# Fitting a nanobody to a lipoyl-binding domain

How does a binder cover exposed hydrocarbon side chains without stranding the polar groups between them? This site, on a lipoyl-binding domain-containing protein from an Elusimicrobiota bacterium, mixes valine, isoleucine and leucine with charged side chains and backbone groups available for hydrogen bonding. All structures and binding effects here are model predictions, not experimental findings.

Target: MRLNEINDINKWFNESDLIELGFKKGDFKFNFVKAGENSGGVKISSNLISVNSPGVGIFNFSKKGKSVVIKEGSAVKKGDVLGYVRVLNKDVEVTSPVSGKIKVISVDDGSVVEYAQLLFIIE

Starting nanobody: QVQLQESGGGLVQAGGSLRLSCAASGSSIRNDLAGWYRQAPGKQREFVAISYKTQTNSAGSVKGRFTISRDNAKNTVYLQMNSLEPEDTAVYYCNVDDGDDLYWGQGTQVTVSA

A model of the two together, with the target as the first chain:
């Protein structure tokens, strides 16, 4: 990804009414946030990666129980299984797309989830 | 073993309402994942709504218009369809996943005229 493309996106974002914009191209992920009075900040590069449900069904952290093995702050590696969504009688693995730490868990064990529903944020 | 039979389909004008029923026999479905799916001619079967115990969810295209519910005493799952649009025209199927097997009904036709 070229620096001039990043600058073009940043310029467009600054002219918009948006407060925050997440952008991903290839291996690059950027998060643009407009500075507020309390932040004192300008451009903040964020490596927050969302992990979304692959389908509609029941989410569980494990296949055979409701025990929670992963919690916020847990280290994960790329490809680690974070949980499962049971979609039409099939357990579909929910895996981490990156190595990092779990920043947010946005789902409860045994809850109904929809396609693309946010389940985890990895940092 | 669970056997499912849909009913309540038919022809309705746009803006109208229908209530679909999915009567289950053979076993109680109280603790099973129940759902409604639909298939329009030439398209793949698509998700409409699901119910699991007290939790429900529905597809974005029908959210706010369609509501799934249960009557455990009658072993029946319902789909209340309001503000129907011609694009809702499809065969509607219910299903039940009991944790081991997935069961489907035969389907009921819903046709929404302009």

Numbering is sequential along each chain, with no antibody scheme applied. Each step makes substitutions in the parent, the best nanobody so far.

## Step 1: Y52S/N95E

The nanobody's Y52, in CDR2, packs against target I58 and V112, while N95 in CDR3 grazes target L88. Should we expect Y52S/N95E to change binding?

Prediction: Yes, much for the worse. The variant has no reliable placement on the target. Serine probably leaves the hydrophobic pair uncovered, though the added charge may also hurt.

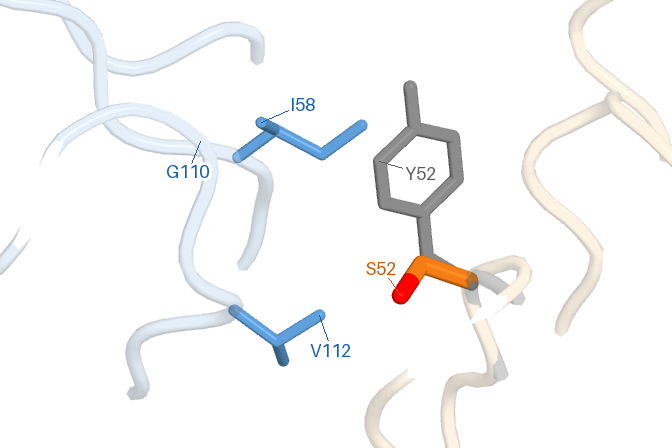
Y52S on the parent's pose near target I58, G110 and V112, with the old side chain gray, the new one orange and target residues blue. Here and below, any dashes link polar atoms that lie close in one sampled model; a bond that most other predictions lack is treated as absent in the text.

## Step 2: Y52P/D97F

Alongside Y52, this step alters D97 in CDR3, which forms a salt bridge with target R86 and a hydrogen bond to the backbone of target N89. Does Y52P/D97F leave binding intact?

Prediction: No, it badly impairs it. The binding geometry becomes uncertain. Proline lacks tyrosine's reach and phenylalanine cannot form a salt bridge, so either could be responsible.

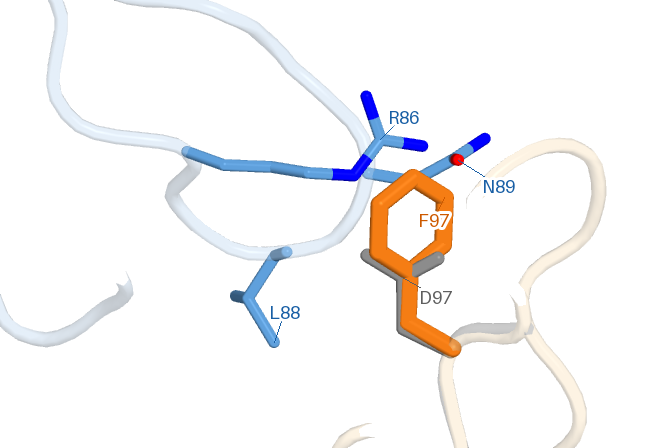
D97F on the parent's pose near target R86, L88 and N89.

## Step 3: S58Y/D101S

S58 in CDR2 brushes target E114, and D101 in CDR3 brushes target N89. What is the net effect of S58Y/D101S on binding?

Prediction: Essentially none. Y58 finds no lasting contact and S101 stays marginal, suggesting that neither side chain contributes much. D97 adds a hydrogen bond to N89, but the parent stays.

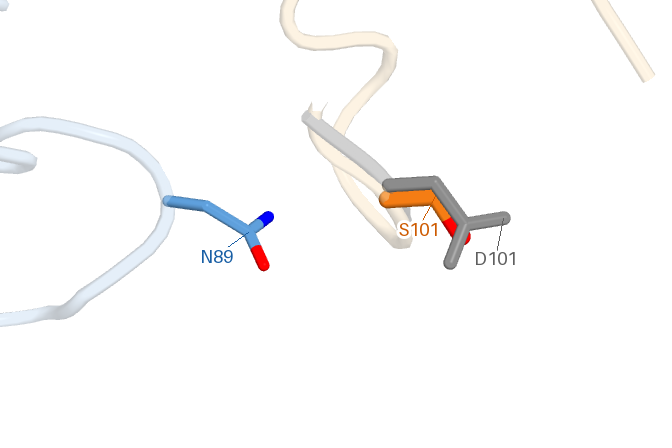
D101S beside target N89.

## Step 4: I50S/Y52V

I50 in CDR2 rests on target V56, near Y52's contacts with I58 and V112. Does I50S/Y52V show enhanced affinity over the parent?

Prediction: No, greatly diminished. No dependable pose emerges. Shrinking both side chains probably removes too much nonpolar contact.

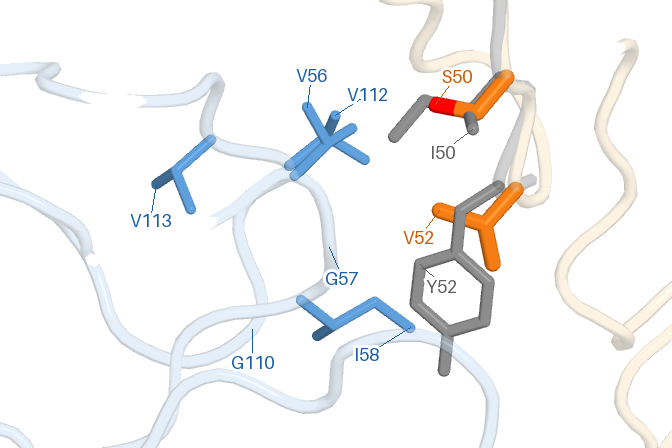
I50S/Y52V on the parent's pose near target V56, I58 and V112.

## Step 5: N57G/D100M

N57 in CDR2 lies against target E114, while D100 in CDR3 skims target R86 and N89. Should we expect N57G/D100M to change binding?

Prediction: No, it stays about level, and the parent is kept. G57 nearly loses E114, while M100 hydrogen-bonds to N89 through its backbone. These effects may be small or may cancel.

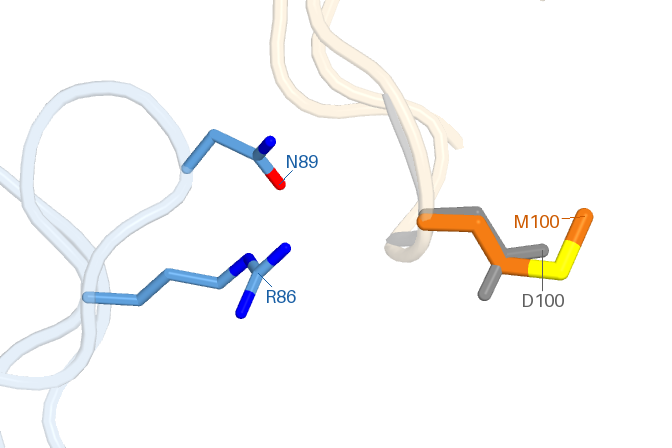
D100M near target R86 and N89.

## Step 6: L33M/D100S

L33 in CDR1 touches target I58, and D100 sits at the interface's edge. Does L33M/D100S leave binding intact?

Prediction: Yes, essentially untouched, so the parent remains. M33 still meets I58, plausibly because methionine offers similar nonpolar bulk. S100 is as peripheral as the aspartate was.

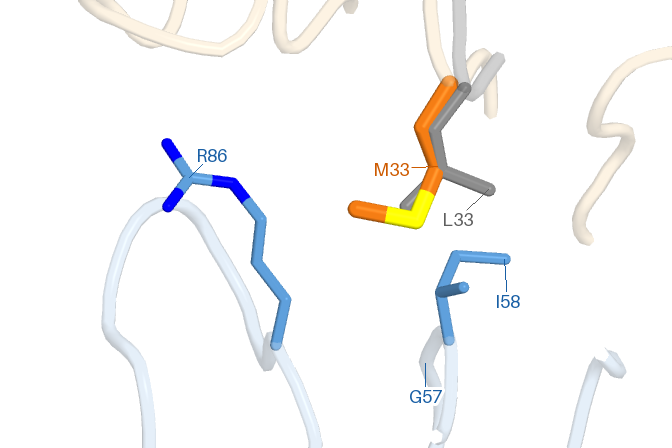
L33M near target G57, I58 and R86.

## Step 7: Y52K/S58D

Y52 covers target I58 and V112, and S58 just reaches target E114. What is the net effect of Y52K/S58D?

Prediction: A large loss in binding. The nanobody cannot be placed with confidence. A flexible, charged lysine is probably a poor stand-in for the ring, and D58 could also repel E114.

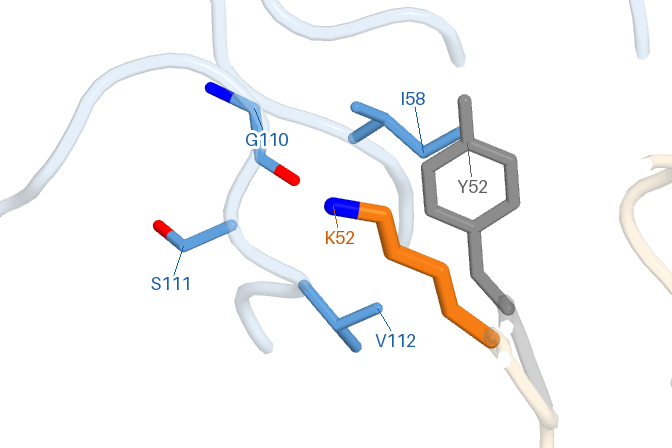
Y52K on the parent's pose near target I58, S111 and V112.

## Step 8: R30E/N57L

R30 in CDR1 has no persistent target contact, whereas N57 leans on target E114. Does R30E/N57L show enhanced affinity?

Prediction: Yes, greatly enhanced, and it becomes the parent. L57 packs against target V113 as well as E114, and E30 stays clear. D97 gains a hydrogen bond to N89, while framework K63 loses its salt bridge to E114. Added nonpolar contact is a plausible cause, but the charge reversal at 30 may contribute.

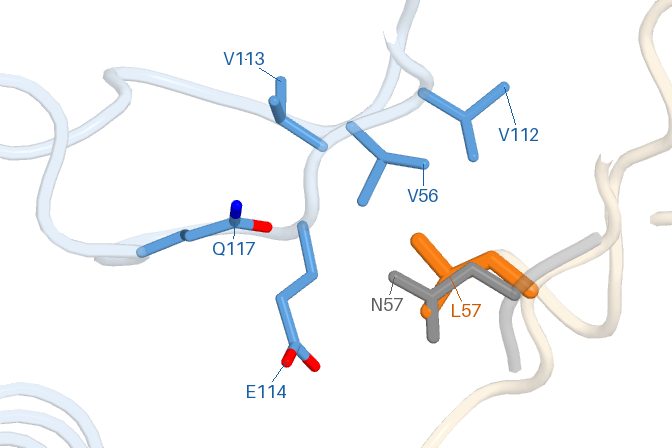
N57L near target V112, V113 and E114.

## Step 9: Y52D/Q55L

Close to Y52 in CDR2, Q55 hydrogen-bonds to the backbone of target G110 and V112 and packs against S111 and V112. Should we expect Y52D/Q55L to change binding?

Prediction: Yes, sharply for the worse. No convincing arrangement is found. Leucine's side chain cannot make those hydrogen bonds, and aspartate would bring charge to a hydrophobic patch. Both may matter.

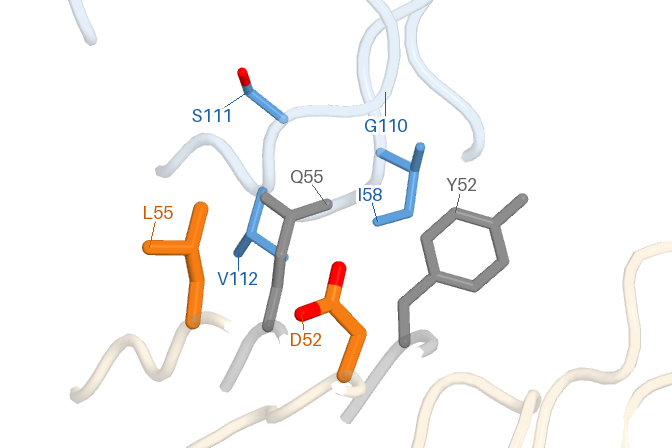
Y52D/Q55L near target I58, G110, S111 and V112.

## Step 10: Y52F/D101N

Y52 sits on target I58 and V112, and D101 lightly touches target N89. Does Y52F/D101N leave binding intact?

Prediction: Yes, about unchanged, and the parent stays. F52 keeps both contacts and N101 remains marginal. The ring at 52 seems to do the work, with its hydroxyl dispensable.

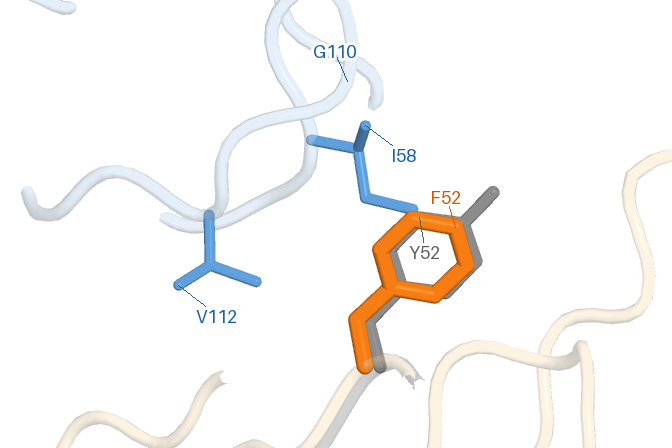
Y52F near target I58, G110 and V112.

## Step 11: D100T/L102D

In CDR3, D100 skims target R86 and N89, while L102 packs against target L88 and N89. What is the net effect of D100T/L102D?

Prediction: A heavy loss in binding. D102 hydrogen-bonds to N89 but gives up L88, and D97 loses one hydrogen bond to N89. T100 only grazes target K64 and R86. Since position 100 tolerates methionine and serine, the lost leucine contact is the likelier cause.

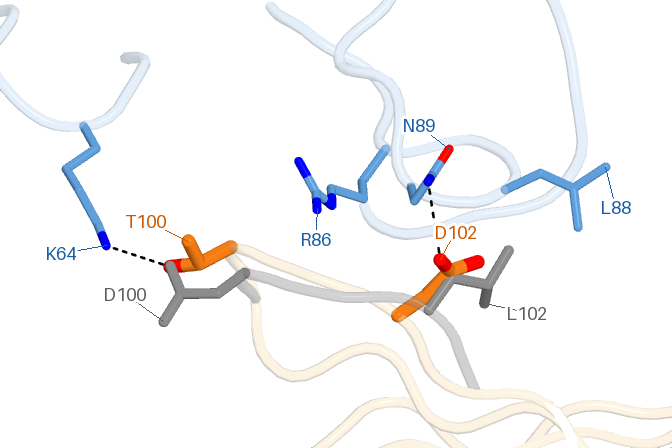
D100T/L102D near target K64, R86, L88 and N89.

## Step 12: Q55H/D97E

Q55 bonds to the target backbone at G110 and V112, and D97 engages target R86 and N89. Does Q55H/D97E show enhanced affinity?

Prediction: No, much diminished. H55 retains only packing on V112. E97 touches L88 and still bonds to N89's backbone, but loses the salt bridge despite keeping its charge. Precise geometry probably matters, though the two effects cannot be separated.

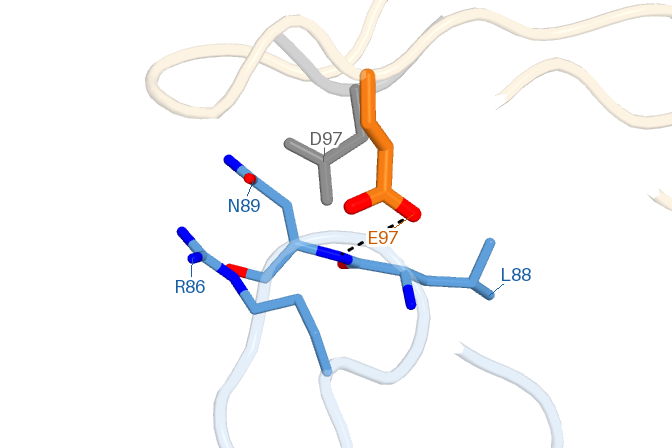
D97E near target R86, L88 and N89.

## Step 13: S58Y/G99V

S58 now has no stable target contact, and the backbone of G99 in CDR3 hydrogen-bonds to target R86. Should we expect S58Y/G99V to change binding?

Prediction: Yes, for the better, and this becomes the parent. The backbones of V99 and D101 both bond to target N89, replacing the bond from 99 to R86. Valine may restrict the loop to a favorable shape. Y58 makes no lasting contact and was part of a neutral pair in step 3, so G99V is the likelier contributor.

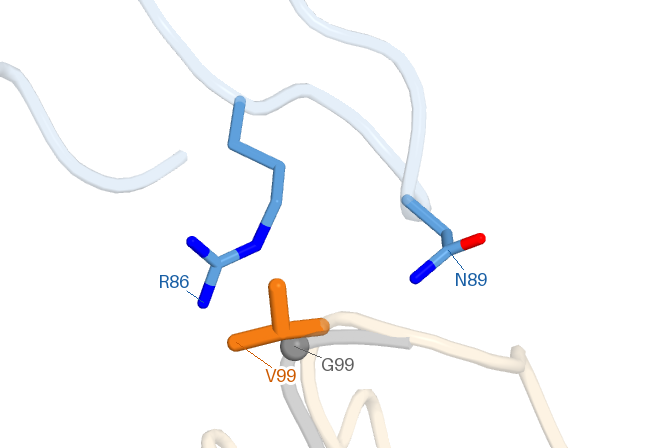
G99V near target R86 and N89.

## Step 14: T56Q/D101Q

T56 in CDR2 brushes target V112, and D101's backbone bonds to target N89. Does T56Q/D101Q leave binding intact?

Prediction: Yes, much as before, so the parent is retained. Q56 still brushes V112. Q101 loses the backbone bond, which suggests that it contributes little.

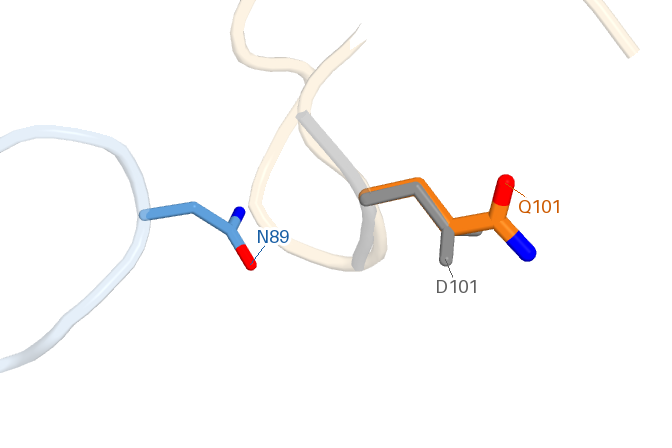
D101Q beside target N89.

## Step 15: I50L/D97N

I50 now contacts target V56 and V112, while D97 holds target R86 and N89. What is the net effect of I50L/D97N?

Prediction: A large loss in binding. L50 lets go of V56. Neutral N97 loses the salt bridge and bonds to target L88's backbone instead, and V99 and D101 lose their bonds to N89. The missing charge may unsettle CDR3, but altered branching at 50 could also cost.

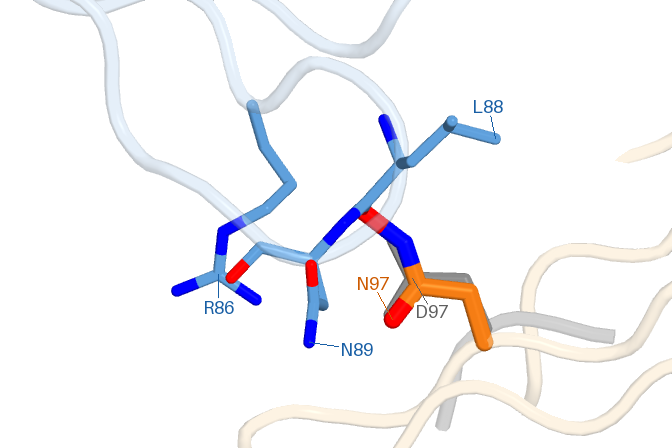
D97N near target R86, L88 and N89.

## Step 16: Y52L/L57G

Y52 packs on target I58 and V112, and L57 on target E114. Does Y52L/L57G show enhanced affinity?

Prediction: No, strongly diminished. L52 keeps both contacts, but G57 only grazes the target, I50 loses V112 and D101 loses its bond to N89. A restored K63 salt bridge and a Y58 backbone bond, both to E114, fail to compensate. Losing the ring, the leucine at 57 or both could explain this.

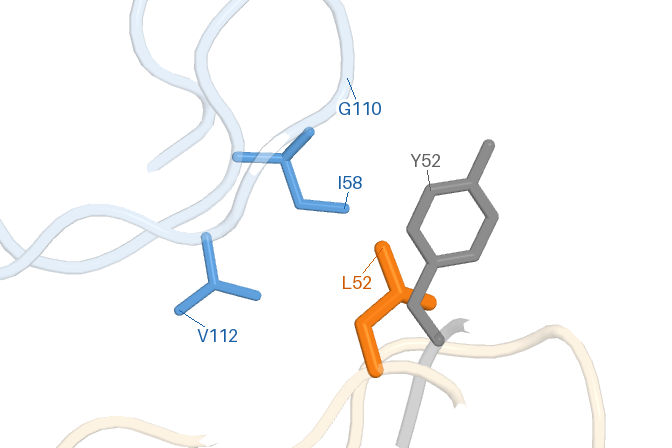
Y52L near target I58, G110 and V112.

## What this target wants

The best design comes from step 13 and carries R30E/N57L/S58Y/G99V. It is predicted to bind far better than the start, with moderate confidence in the modelled interface.

Final nanobody: QVQLQESGGGLVQAGGSLRLSCAASGSSIENDLAGWYRQAPGKQREFVAISYKTQTLYAGSVKGRFTISRDNAKNTVYLQMNSLEPEDTAVYYCNVDDVDDLYWGQGTQVTVSA

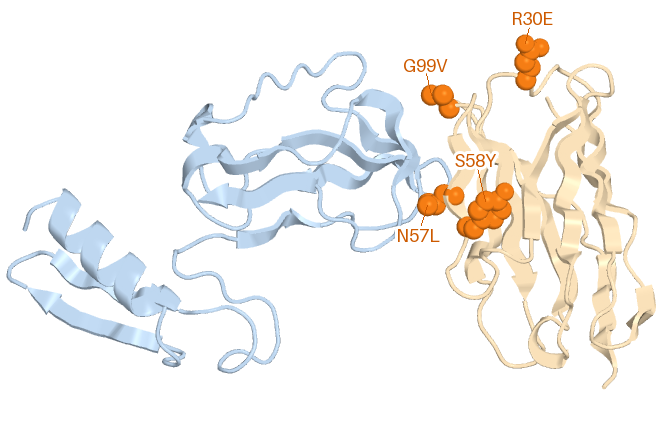
The final complex, with the target pale blue, the nanobody pale orange and side chains that differ from the start as orange spheres.

The predictions favor nonpolar cover for the target's hydrophobic residues. That means an aromatic ring at nanobody position 52 over target I58 and V112, leucine or methionine at 33, isoleucine at 50 and leucine at 102. Framework F47 covers target V56, and Y37 and W104 meet target L88, though these three are untested. Leucine at 57 and valine at 99 each belong to a favorable pair.

Among polar contacts, the predictions favor Q55 against the target backbone and D97 against target R86 and N89. Nanobody positions 56, 100 and 101 appear tolerant. Because substitutions come in pairs, individual blame is uncertain, but the results argue against non-aromatic residues at 52, trading L102 for a charge, and even conservative replacements of Q55 or D97.